# Fitting a minibinder to a DUF732 protein from Microbacterium

The target is a DUF732 domain-containing protein from Microbacterium, and the sequence shown may be just one domain of it.

Target sequence: MAAGGACATITPRETVVAEEAGDCDGGALLTTYRSESQRDIAIDTLEALQDTNPRPHVIAVGPDWIVNGPDAESRAAAMGGDAVQIGEPAPDEPGFDLTTDAGLCAADAEMTNRELNDALAPVLGYPADRDARTIDQEEMIRGYKNAAFERACPARAG

Starting binder, 90 residues: GLVELIEEFYPILKNEENLREFIDYFIEVLSELIIFNESDLDFLRDFDSVKELMDFFRNFVGKRLAPYEDFLKKKFKKFFKEKFGVDPDN

The target's site includes a loop from R13 to A18, a helix face bearing T45, L46, A48, L49 and T52, and the nearby polar residues R55 and N68. The starting binder also reaches a largely charged patch around target R114, R142 and R156.

All structures and outcomes here are computed, not measured. Each trial is compared with the running best, initially the starting design.

## 1. S39W

What happens when tryptophan replaces a serine in the binder's third helix?

Prediction: S39W ranks worse and is dropped. The serine hydrogen-bonds to target R55 through both its side chain and its backbone. The variant has no reliably modelled pose, so its contacts are unknown, but a bulky ring lacking the hydroxyl may fit poorly beside that arginine.

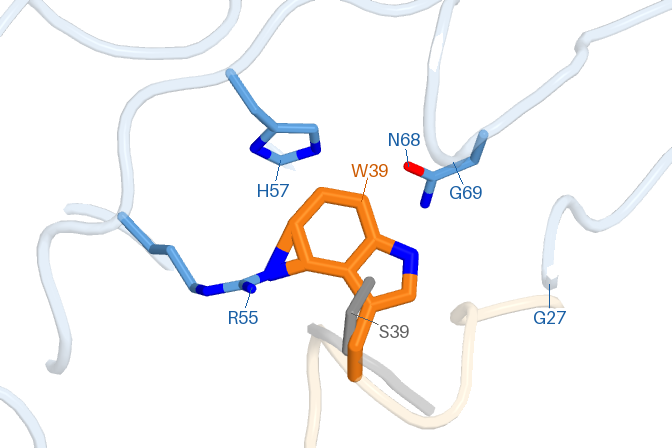
S39W near target R55, H57 and N68, with the old side chain gray, the new one orange and target residues blue. These views use one predicted model apiece and draw its polar contacts as dashes; the text counts only contacts that most of the models share.

## 2. I34D

How does aspartate fare in place of an isoleucine in the binder's loop after helix 2?

Prediction: With I34D, predicted affinity rises sharply, and this design becomes the running best. The isoleucine rests against target V17 and T45. The aspartate lies along target T15 to A18 and hydrogen-bonds to the backbone of V16, V17 and A18. A carboxylate can accept bonds from successive backbone NH groups, which probably anchors the loop better than hydrophobic contact does.

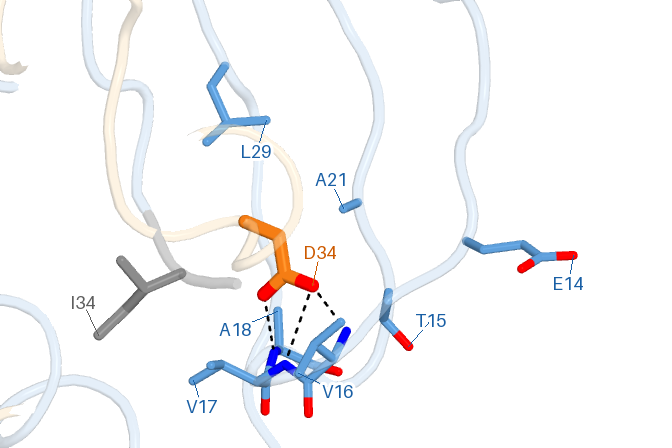
I34D beside target T15, V16, V17 and A18.

## 3. L33W + F60W

What do tryptophans do at these positions in binder helices 2 and 4?

Prediction: L33W + F60W ranks far worse and is discarded. In the running best, L33 sits against target V16 and V17, while F60 covers target T45, A48 and L49. No trustworthy pose emerges for the variant. Crowding is a plausible cause, though neither substitution can be singled out.

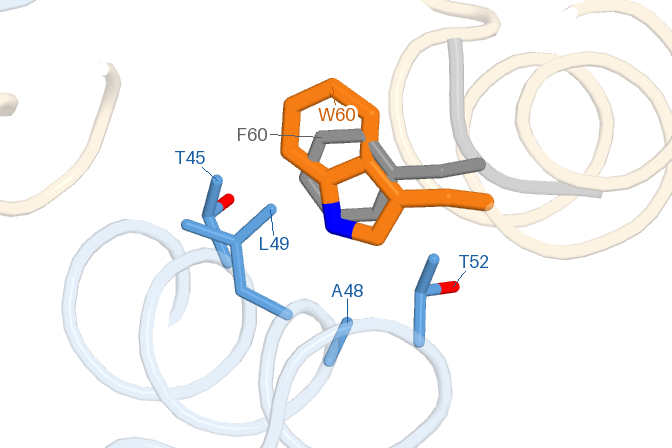
F60W with target T45, A48, L49 and T52.

## 4. I35N

What follows when the binder's loop residue 35 turns polar?

Prediction: The modelled interface deteriorates greatly with I35N, so isoleucine stays. It contacts target V17, T45 and L46, whereas asparagine touches target T31 and I66 and hydrogen-bonds to T31. The backbone bond to target N68 survives, but binder L33 loses target V17 and binder F36 loses target L46. The new polar bond apparently cannot make up for the disturbed hydrophobic packing.

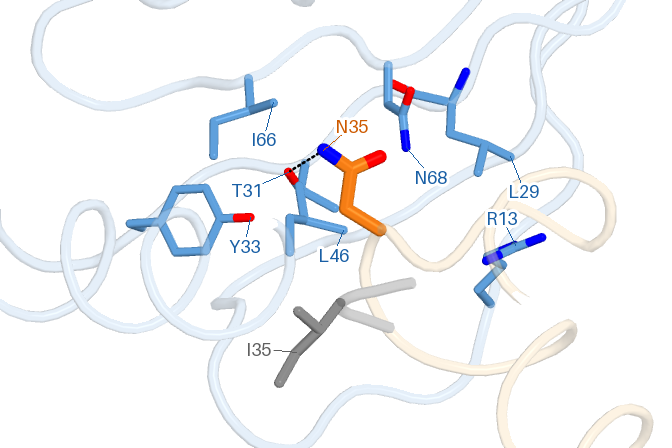
I35N among target T31, L46, I66 and N68.

## 5. F43Y + F47I

How does the binder respond to changing phenylalanines in helix 3 and the following loop?

Prediction: F43Y + F47I has a strongly negative predicted effect and is not kept. F43 lies on target L49, T52 and N53. The tyrosine keeps N53 but trades the others for R55 and R114, hydrogen-bonding to R55, while binder D40 loses its salt bridge to that arginine. Position 47 only grazes the target in either form. The shift at 43 may be the larger problem, but it is not tested alone.

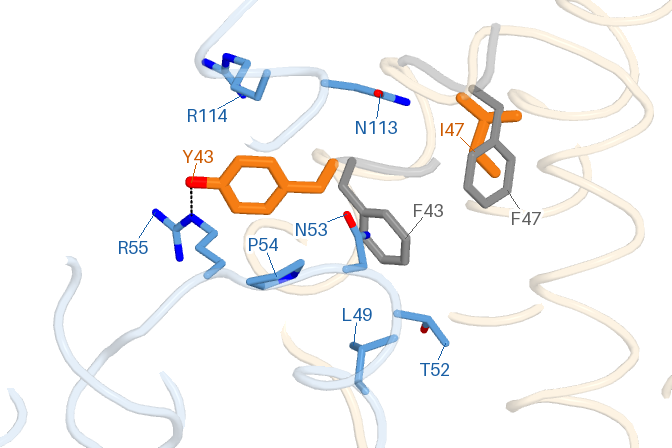
F43Y + F47I near target L49, T52, N53, R55 and R114.

## 6. F47L + Y68F

What is the effect of these conservative swaps in binder loops?

Prediction: Predicted binding is reduced by F47L + Y68F, and the pair is set aside. Binder residue 47 just brushes target N113 and R142 before and after, and binder residue 68 keeps its contact with target V17. The contacts do not explain the decline.

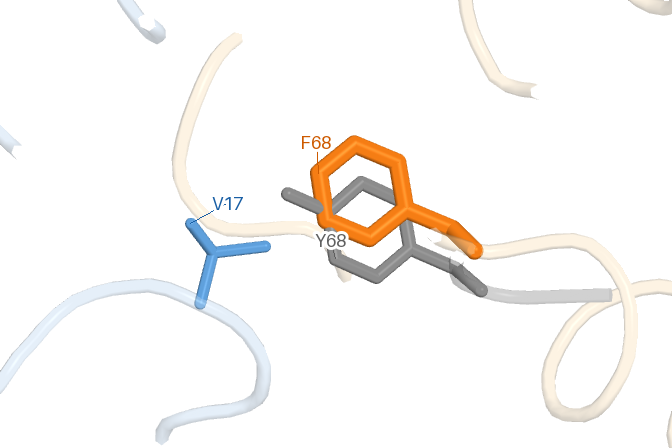
Y68F beside target V17.

## 7. D46E

What comes of lengthening an acidic side chain in binder helix 3?

Prediction: D46E ranks about the same and is not adopted. The aspartate forms a salt bridge with target R114 and a backbone hydrogen bond with N113, but also sits near the like charge of target E138. Glutamate makes no lasting contact, and binder D42 loses its own bridge to R114. These interactions seem to contribute little on balance.

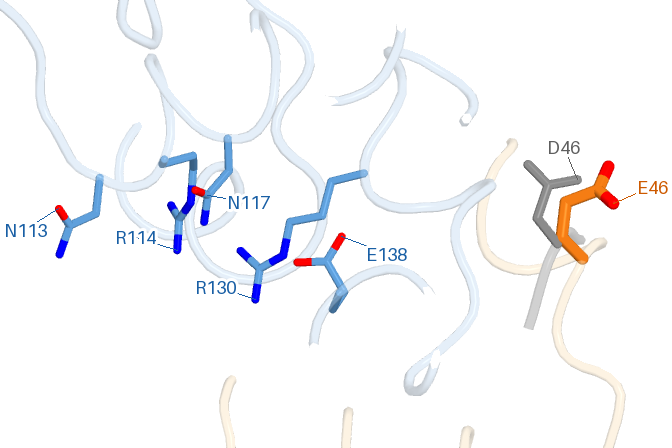
D46E near target N113, R114 and E138.

## 8. N37T + D48H

How do threonine and histidine fare in the loops flanking binder helix 3?

Prediction: Predicted binding is improved by N37T + D48H, which becomes the running best. N37 hydrogen-bonds to the backbone of target G27 and N68, while threonine simply rests against N68. D48 has salt bridges to target K145 and R156 and a backbone bond to N146, while histidine has no persistent contact. Binder D42 and D46 also lose their bridges to target R114.

These losses do not explain the gain, and neither substitution can claim it alone. They do suggest that the bridges to the charged patch are dispensable.

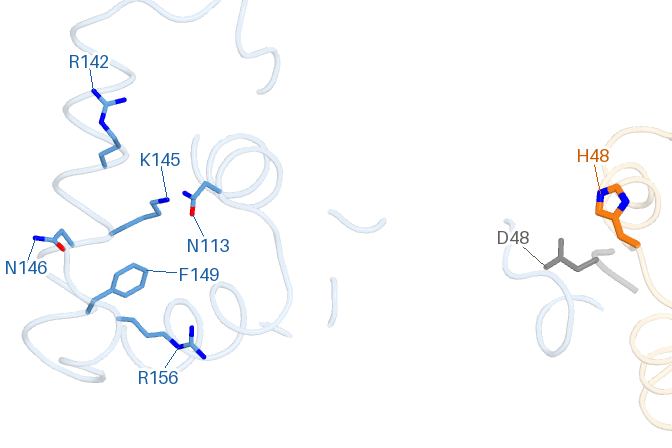
D48H near target K145, N146 and R156.

## 9. S31K

What does a lysine do at position 31 in binder helix 2?

Prediction: S31K leaves predicted binding essentially unchanged, and serine is retained. Both residues hydrogen-bond to target R13 through their own backbone, which probably makes the side chain unimportant here.

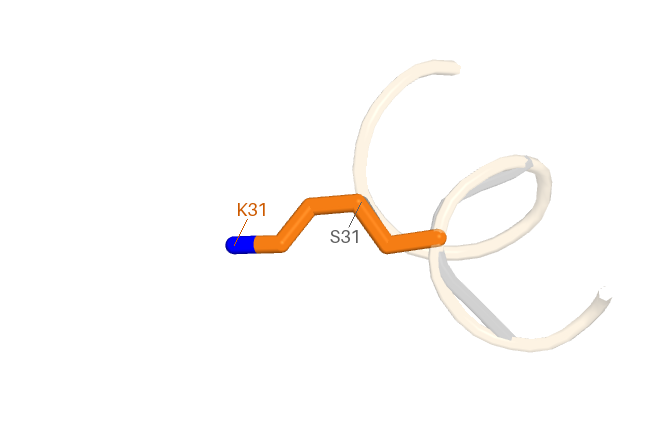
S31K, with no target residue close enough to be drawn.

## 10. F56R + F60W

What happens with arginine and tryptophan on one face of binder helix 4?

Prediction: Predicted affinity falls steeply with F56R + F60W, and both phenylalanines stay. F56 lies against target L49 and T52, whereas arginine hydrogen-bonds with T52 and gives up L49. W60 keeps target A48 and L49 but loses T45. Weaker hydrophobic coverage of the target helix is a likely cause. F60W also features in trial 3, but never without a partner, so its own cost is uncertain.

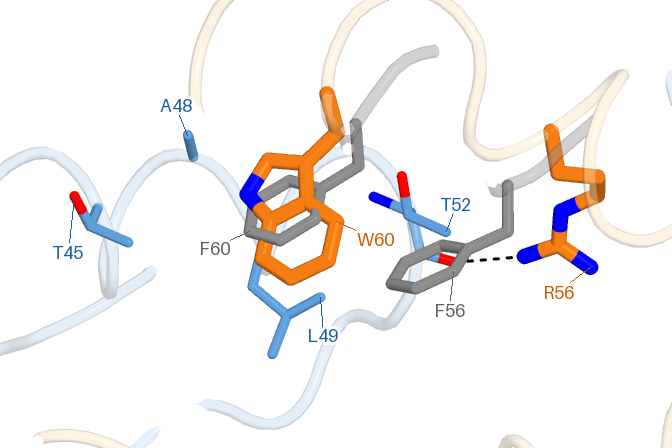
F56R + F60W facing target T45, A48, L49 and T52.

## 11. F9Q

How does the design respond to glutamine in binder helix 1?

Prediction: The predicted effect of F9Q is roughly neutral, and it is not carried forward. Neither residue is in steady contact with the target, which presumably accounts for the indifference.

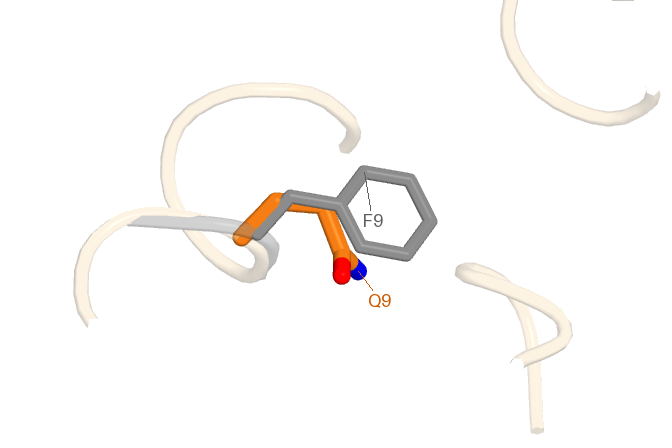
F9Q, with no target residue near enough to be shown.

## 12. R64H

What changes when histidine replaces an arginine in binder helix 4?

Prediction: R64H ranks about level with the running best, which stands. Both side chains touch target A48, so this contact appears not to need arginine's length or charge.

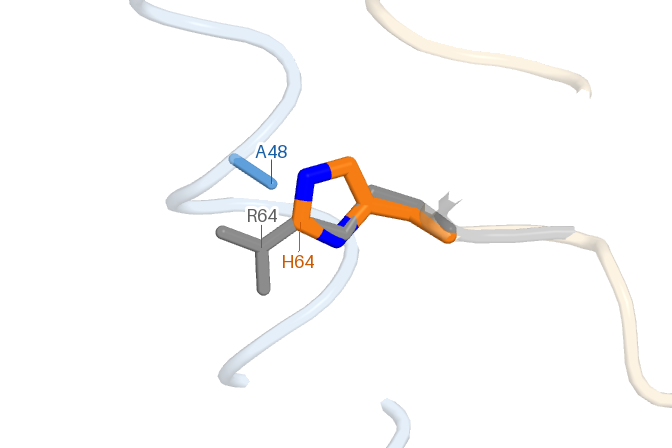
R64H next to target A48.

## 13. E16L + H48D

What does leucine in binder helix 2 do together with a return to aspartate at binder position 48?

Prediction: E16L + H48D ranks far worse and is rejected. In the running best, neither position holds a stable contact. L16 now lies against target I135, E138, E139 and R142, and D48 bonds to target N117, R142 and K145. Binder R20 also comes near the like charge of target R130. Engaging this patch may pull the binder into a less favorable pose, though the substitutions' shares cannot be separated.

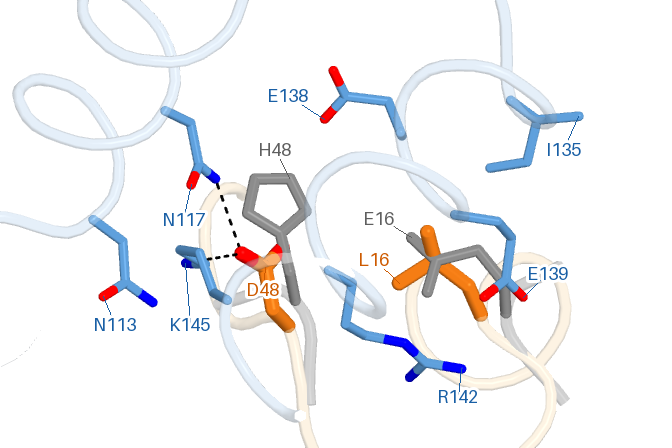
E16L + H48D near target I135, E138, R142 and K145, with the old binder laid onto the new pose.

## 14. E82K

What results from reversing a charge in binder helix 5?

Prediction: With E82K, predicted affinity stays about where it is, and glutamate remains. Neither side chain engages the target consistently, so the charge here probably matters little to the interface.

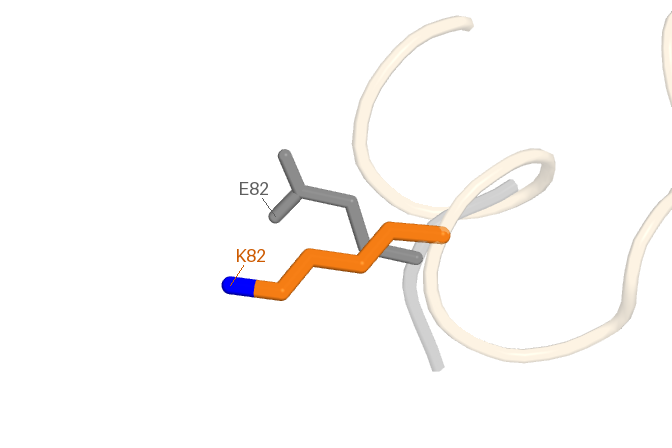
E82K, with no target residue within drawing range.

## 15. F60T

How does a small, polar residue fare at position 60 in binder helix 4?

Prediction: The modelled interface deteriorates with F60T, and the running best is unchanged. Of phenylalanine's contacts with target T45, A48 and L49, threonine keeps only A48, adding a hydrogen bond to T52. Binder R64 gains salt bridges to target D44 and D51, and binder Y68 a hydrogen bond to target T45. These apparently do not replace the ring's fit across the helix face.

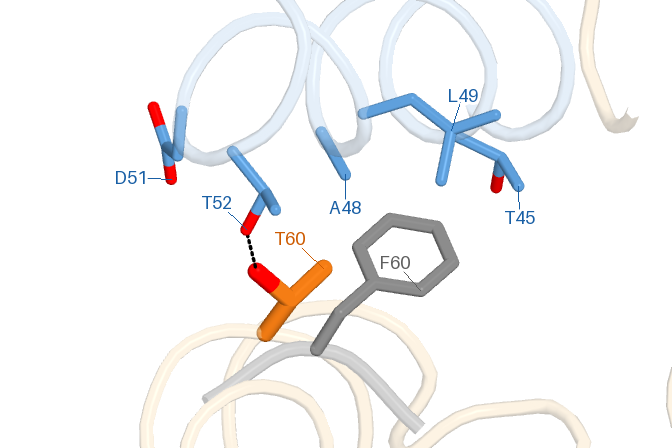
F60T with target T45, A48, L49, D51 and T52.

## What does this target want from a binder?

The best design overall comes from trial 8 and carries I34D + N37T + D48H. It ranks far better than the start, and its interface is predicted with confidence.

Final sequence: GLVELIEEFYPILKNEENLREFIDYFIEVLSELDIFTESDLDFLRDFHSVKELMDFFRNFVGKRLAPYEDFLKKKFKKFFKEKFGVDPDN

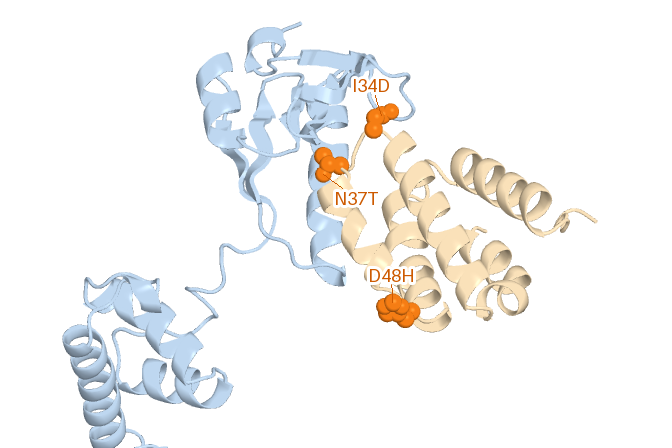
The final complex, with the target pale blue, the binder pale orange and side chains that differ from the start as orange spheres.

The predictions favor aspartate at binder position 34, bonded to the backbone of target V16 to A18, which is the clearest single gain. Around it they favor hydrophobic side chains: binder L33 on target V16 and V17, and binder I35 and F36 against target T45 and L46. Binder F43, F56 and F60 cover the helix around target L49. The evidence is direct for I35 and F60, comes from paired substitutions for L33, F43 and F56, and rests on contacts alone for F36.

At the polar edge, the favored design keeps a small serine at binder 39 and the untested D40, both bonded to target R55. It also holds T37 and H48, which are supported only as a pair. Binder positions 9, 31, 46, 64 and 82 tolerate the substitutions tried.

The predictions argue against tryptophan at 39, warrant caution with it at 33 and 60, and give no reward for adding contacts to the charged patch around target R142. Above all, they favor keeping the hydrophobic contacts with the target helix intact, even when a polar replacement offers a new hydrogen bond.